The binder covers a largely helical surface of an HTH marR-type domain-containing protein from Eubacteriales, where leucines lie among charged and polar side chains, next to a short strand and its neighboring loops.

Target sequence: MDNVINEKILEELATIRKLLTVLSQDKLLDFNEQISNRYLTTEQRKKMYDLFDGTKSLKEIATEVNTSSEAVRLFAVSLEKAGLIEYIYNSKAKCPKRLF

The binder is a nanobody that starts as: EVQLVESGGGLVQPGGSLRLSCAASGRASSLKFMAWFRQAPGQEREFVAGISKWGGRTLYADSVRGRFTNSRDNSKNTLYLQMNSLRAEDTAVYYCAAVVFYDGGGAPHPLFFFYWGQGTLVTVSS

All structures and outcomes here are computed predictions, untested by experiment. Residues are numbered sequentially along each chain, not by an antibody scheme. Each candidate mutates the current lead, meaning the best binder so far.

## Candidate 1

Binder Phe114, in CDR3, rests against target Thr21 and Val22. Does Phe114 to Pro hurt predicted binding?

Yes, severely. No reliable bound arrangement emerges. Proline restricts the backbone and lacks an amide hydrogen, so it may distort the loop.

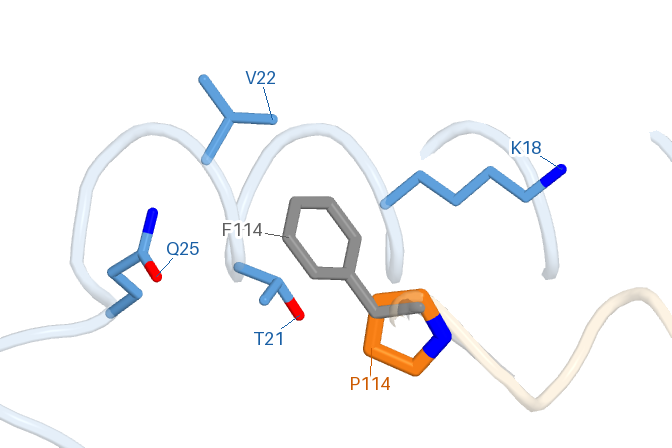
Phe114 to Pro, overlaid on the earlier pose, with the old side chain gray, the new one orange, and target Lys18, Thr21, Val22 and Gln25 blue. These views use one predicted model apiece and draw its polar contacts as dashes; the discussion ignores those that don't recur across predictions.

## Candidate 2

Beside the binder's Phe114, Tyr115 hydrogen-bonds to target Gln25. What are Phe114 to Asp and Tyr115 to Leu together likely to do to binding?

They are predicted to enhance it, and both enter the current lead. Asp114 forms a salt bridge with target Arg17, Leu115 only grazes Gln25, and binder Phe101 gains contact with target Leu20. The charge pair is a plausible cause, though neither mutation is tested alone.

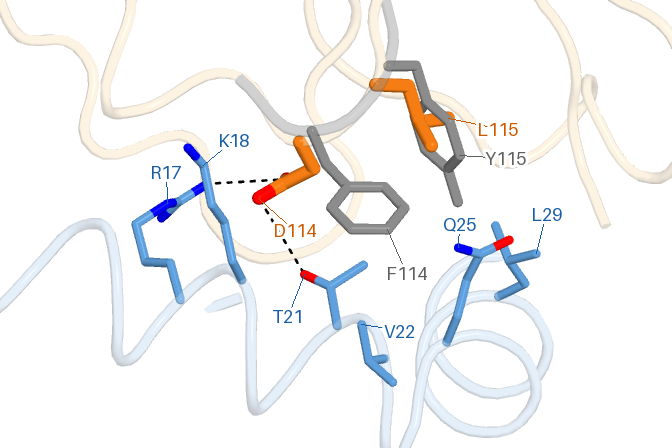
Phe114 to Asp and Tyr115 to Leu, near target Arg17, Thr21, Val22 and Gln25.

## Candidate 3

Binder Ser30, in CDR1, touches target Leu29 and hydrogen-bonds to its backbone, while its own backbone bonds to target Asn32. True or false: relative to the current lead, Ser30 to Gly would favor binding.

False; predicted binding is about the same, and the lead stays. Glycine keeps the Asn32 bond, and binder Ser29 gains one to target Glu33, perhaps offsetting the lost contacts.

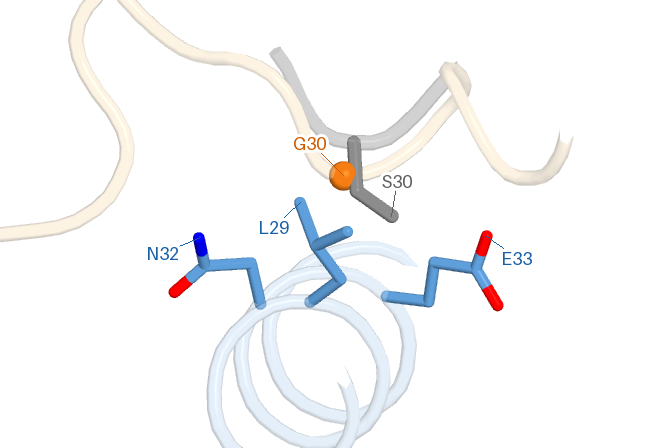
Ser30 to Gly, near target Leu29, Asn32 and Glu33.

## Candidate 4

Binder Arg27, in CDR1, makes salt bridges with target Asp30 and Glu33, touches Leu29 and bonds to the Asp26 backbone. Binder Trp54, in CDR2, lies against target Leu40, Lys46 and Asp50. Do Arg27 to Tyr and Trp54 to Gln hurt predicted binding?

Yes, greatly, and the binder can no longer be placed with confidence. Losing the positive charge, the broad ring, or both could be responsible.

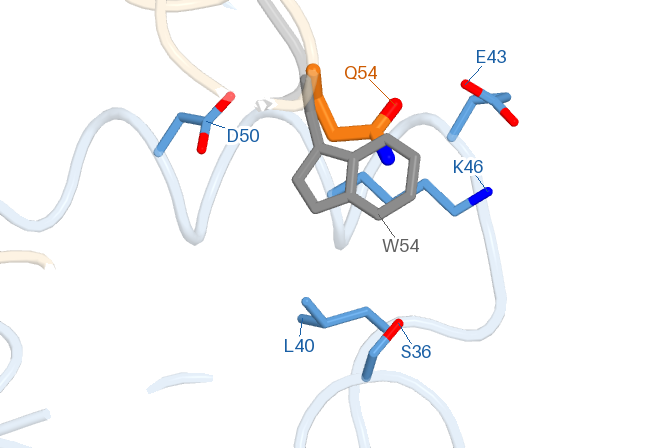
Trp54 to Gln, overlaid on the earlier pose near target Leu40, Lys46 and Asp50.

## Candidate 5

Binder Asp114 pairs with target Arg17. What's Asp114 to Glu likely to do to binding?

Likely nothing, by the prediction, so Asp114 stays. Glutamate keeps the salt bridge and also leans on Arg17, suggesting that charge matters more here than length.

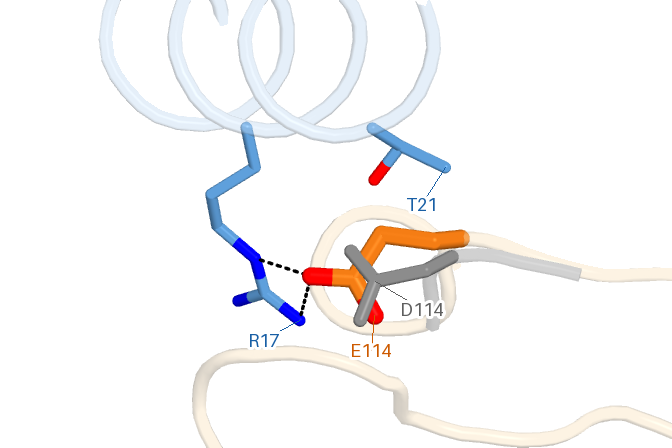
Asp114 to Glu, beside target Arg17 and Thr21.

## Candidate 6

Binder Ser52, in CDR2, hydrogen-bonds to target Asp50. Binder Tyr102, in CDR3, bonds to target Lys97 and, through its backbone, Arg17. True or false: Ser52 to Tyr with Tyr102 to Glu would favor binding.

False; the pair is predicted to disfavor it strongly, leaving no dependable pose. A bulky ring at 52 may crowd target Asp50, but the loss of Tyr102 could matter as much.

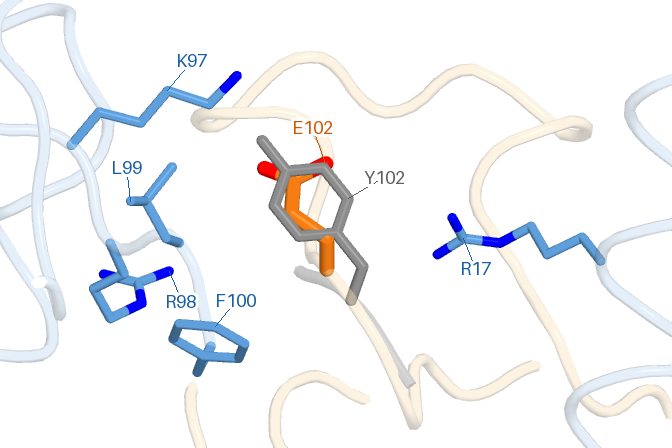
Tyr102 to Glu, near target Arg17, Lys97 and Arg98.

## Candidate 7

Binder Arg27 pairs with the target's acidic Asp30 and Glu33. Does Arg27 to His hurt predicted binding?

Yes, by a wide margin, and the binder's placement becomes uncertain. Histidine is shorter and mostly neutral, so it probably cannot replace arginine's salt bridges.

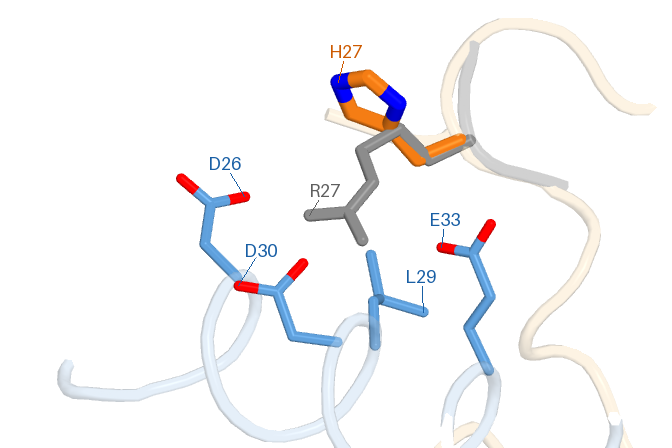
Arg27 to His, overlaid on the earlier pose near target Asp26, Leu29, Asp30 and Glu33.

## Candidate 8

In CDR3, binder Gly104 brushes target Asp53 and Lys97, while the backbone of binder Phe112 bonds to target Arg17. What are Gly104 to Ile and Phe112 to Leu likely to do to binding?

They are expected to diminish it. Ile104 finds no steady partner, and Leu112 keeps the backbone bond. These contacts explain little, though replacing flexible glycine with a branched residue might strain the loop.

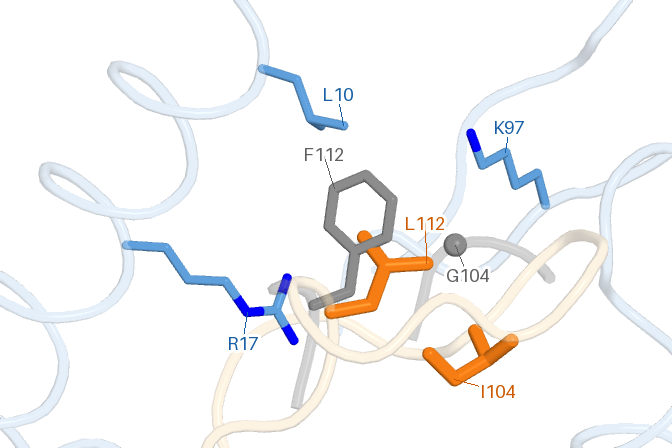
Gly104 to Ile and Phe112 to Leu, with target Leu10, Arg17 and Lys97.

## Candidate 9

Binder Ser30 contacts target Leu29 and Asn32, and binder Gly56, in CDR2, makes a backbone hydrogen bond to target Asp50. True or false: Ser30 to Gly with Gly56 to Ala would favor binding.

True, in the prediction, and both join the current lead. Gly30 keeps its backbone bond to Asn32. Ala56 keeps its own bond and now nestles against target Lys47, Asp50 and Leu51. Since Ser30 to Gly alone is neutral, the gain probably comes from alanine's methyl group filling a small space.

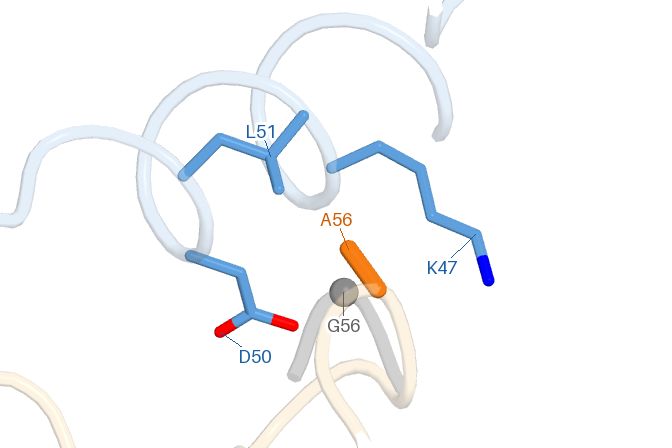
Gly56 to Ala, beside target Lys47, Asp50 and Leu51.

## Candidate 10

Binder Lys53, in CDR2, only skims target Asp50. Does Lys53 to Leu hurt predicted binding?

Yes, it does. Leucine makes the same marginal contact, and binder Lys32 no longer rests on target Asn32. The contacts offer no clear cause, but a positive charge may suit this acidic neighborhood better than a hydrocarbon.

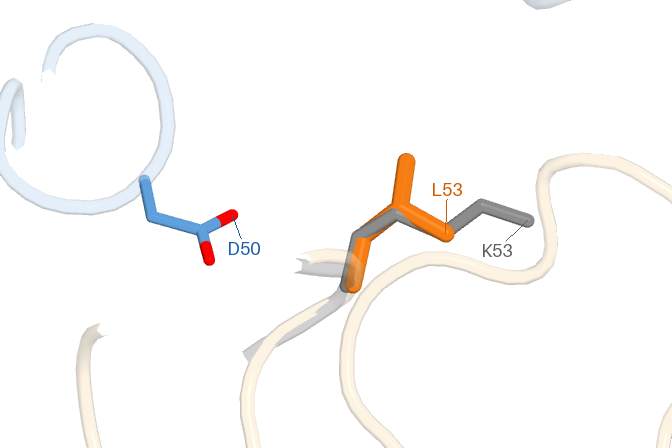
Lys53 to Leu, near target Asp50.

## Candidate 11

Binder Gly30 bonds through its backbone to target Asn32, and binder Leu111, in CDR3, touches target Leu10 and Ala14. What are Gly30 to Asn and Leu111 to Met likely to do to binding?

Likely weaken it, as modelled. Met111 keeps the same partners, while Asn30 presses against target Asn32 and Glu33 but loses the backbone bond that serine and glycine both make. Position 30 may prefer small residues, although methionine could share the blame.

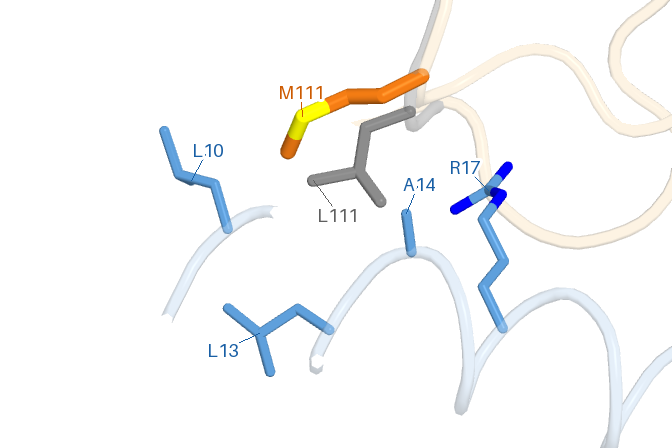
Leu111 to Met, near target Leu10, Leu13, Ala14 and Arg17.

## Candidate 12

In the current lead, Arg27 pairs with target Asp30, and Ser52 hydrogen-bonds to target Asp50. True or false: Arg27 to Trp with Ser52 to Lys would favor binding.

False; computed binding is far worse. Trp27 lies on target Gln25 and Leu29, without a salt bridge. Lys52 bonds to the target's Asp50 backbone and pairs with its Asp53, but approaches its positive Lys56 and Arg98. Both the lost arginine and this repulsion could contribute.

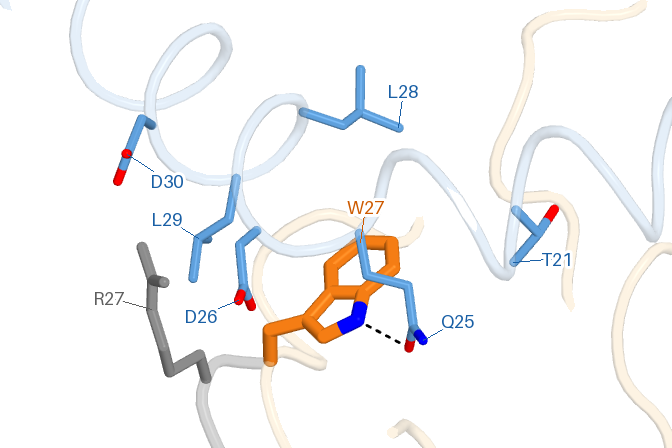
Arg27 to Trp, near target Gln25, Asp26, Leu29 and Asp30.

## Candidate 13

Binder Trp54 covers target Leu40, Lys46 and Asp50, and its backbone bonds to Lys47 and Asp50. Does Trp54 to Gly hurt predicted binding?

Yes, it hurts. Of those contacts, only the backbone bond to Asp50 survives. The ring probably helps by burying the target's leucine and the hydrocarbon stem of Lys46.

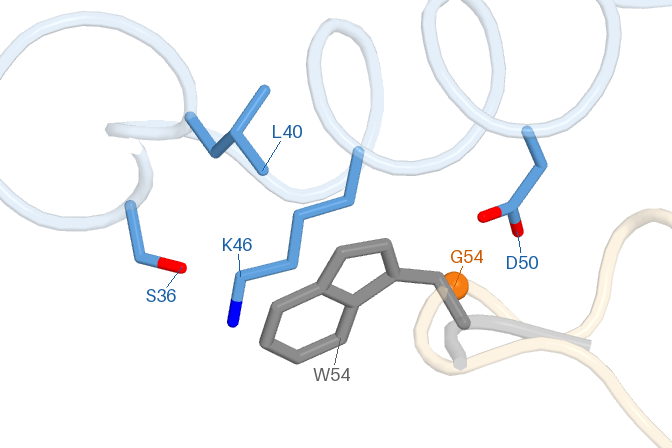
Trp54 to Gly, with target Ser36, Leu40, Lys46 and Asp50.

## Candidate 14

Binder Lys53 hardly reaches target Asp50, while binder Phe101, in CDR3, sits against target Arg17, Leu20 and Leu28. What are Lys53 to Leu and Phe101 to Leu likely to do to binding?

The prediction is that they reduce it. Both leucines keep their predecessors' partners. Because Lys53 to Leu is unfavorable alone, this result does not establish whether Leu101 carries any cost.

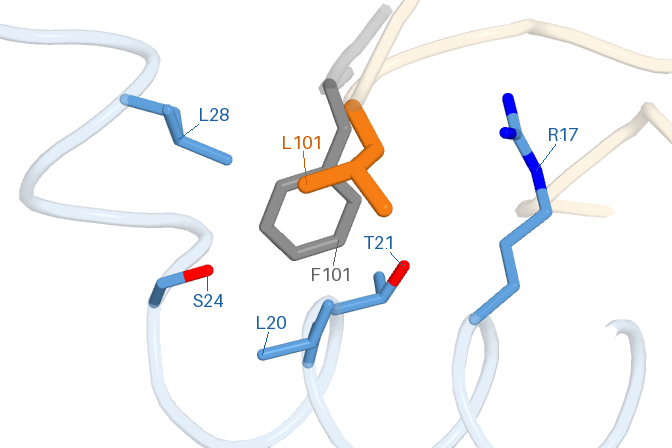
Phe101 to Leu, among target Arg17, Leu20 and Leu28.

## Candidate 15

Binder Phe101 sets its ring against target Arg17, Leu20 and Leu28. True or false: Phe101 to Ser would favor binding.

False; predicted binding falls sharply, and no trustworthy complex forms. Small, polar serine presumably cannot cover this hydrophobic patch as a larger nonpolar side chain can.

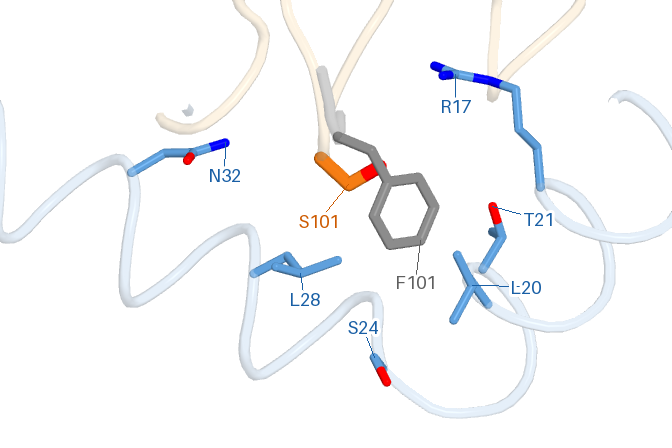
Phe101 to Ser, overlaid on the earlier pose near target Arg17, Leu20 and Leu28.

## Candidate 16

Binder Ser52 hydrogen-bonds to target Asp50, and binder Ala56 touches target Lys47, Asp50 and Leu51. Do Ser52 to Ala and Ala56 to Gly hurt predicted binding?

Yes, they do. Ala52 touches Asp50 without the hydrogen bond, and Gly56 retains only its backbone bond. The missing hydroxyl and missing methyl are both plausible causes, and their shares cannot be separated.

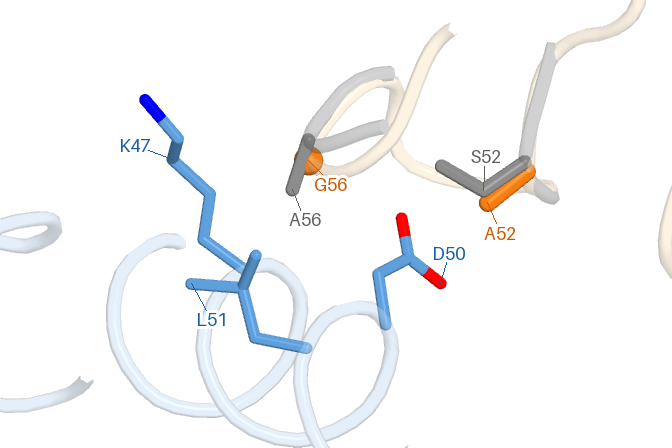
Ser52 to Ala and Ala56 to Gly, beside target Lys47, Asp50 and Leu51.

## Candidate 17

Binder Phe112 makes a backbone hydrogen bond to target Arg17. What's Phe112 to Trp likely to do to binding?

Essentially nothing is the prediction, so Phe112 stays. Tryptophan keeps that bond and adds no contact, which probably explains why the larger ring brings no benefit.

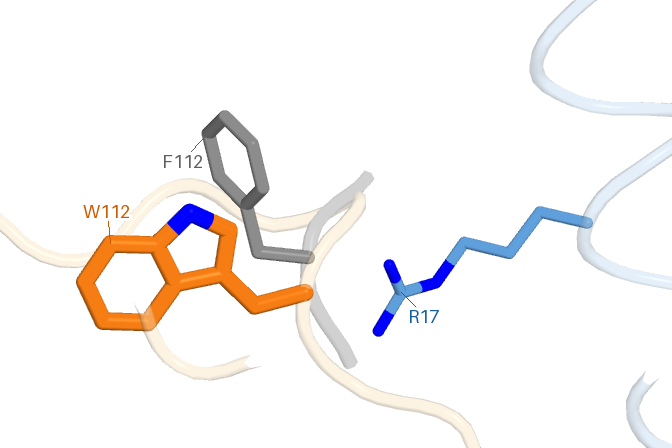
Phe112 to Trp, near target Arg17.

## Candidate 18

Binder Lys32, in CDR1, touches target Asn32 and hydrogen-bonds to the backbone of target Phe100. True or false: Lys32 to Gln would favor binding.

True; predicted binding improves, and this candidate becomes the current lead. Gln32 gives up the Phe100 bond but still touches Asn32, and now rests on and hydrogen-bonds to target Arg98. A neutral amide likely suits that arginine better than another positive charge does.

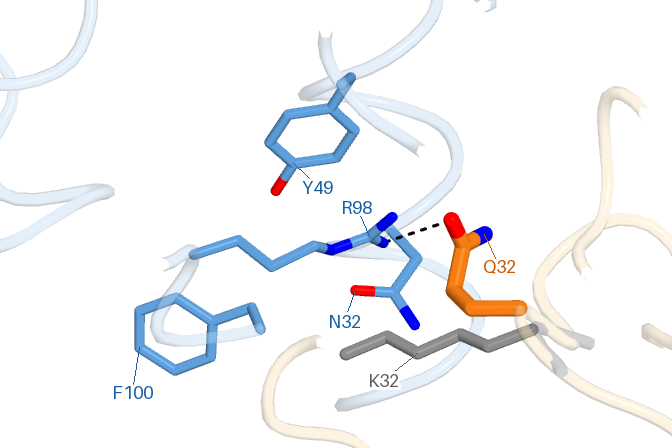
Lys32 to Gln, with target Asn32, Tyr49, Arg98 and Phe100.

## What the predictions favor

Candidate 18 is the best design overall, predicted to bind far better than the start, with a confidently modelled interface. It carries Ser30 to Gly, Lys32 to Gln, Gly56 to Ala, Phe114 to Asp and Tyr115 to Leu.

Its sequence is: EVQLVESGGGLVQPGGSLRLSCAASGRASGLQFMAWFRQAPGQEREFVAGISKWGARTLYADSVRGRFTNSRDNSKNTLYLQMNSLRAEDTAVYYCAAVVFYDGGGAPHPLFFDLWGQGTLVTVSS

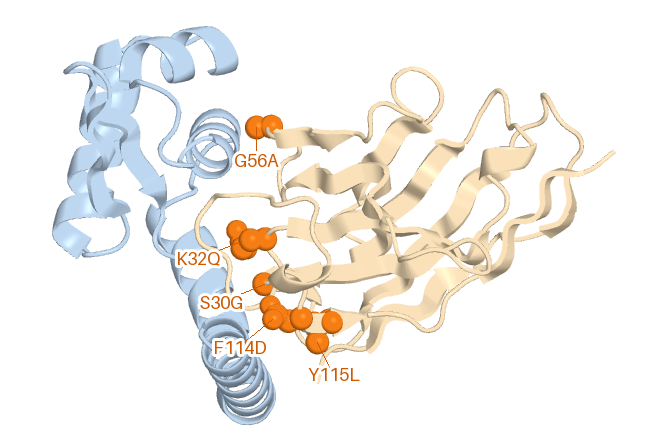
The whole final complex, with the target pale blue, the binder pale orange, and side chains that differ from the start as orange spheres.

The predictions favor a binder that engages this target with all three loops. In CDR1, they favor arginine at 27 facing target Asp30, a small residue at 30, and neutral, polar glutamine at 32 beside target Arg98. CDR2 gathers around target Asp50, with a small hydrogen-bond donor at 52, a broad ring at 54 and a methyl group at 56. Lysine is preferred to leucine at 53, and in the final complex it pairs with target Glu33. In CDR3, the favored designs set a large hydrophobic side chain at 101 against target Leu20 and Leu28, and either aspartate or glutamate at 114 opposite target Arg17.

The clearest things to avoid are proline at 114, serine at 101 and loss of the ring at 54. Every candidate that replaces Arg27 or puts a large residue at 52 also fares far worse in the predictions, although the evidence at 52 comes only from paired mutations.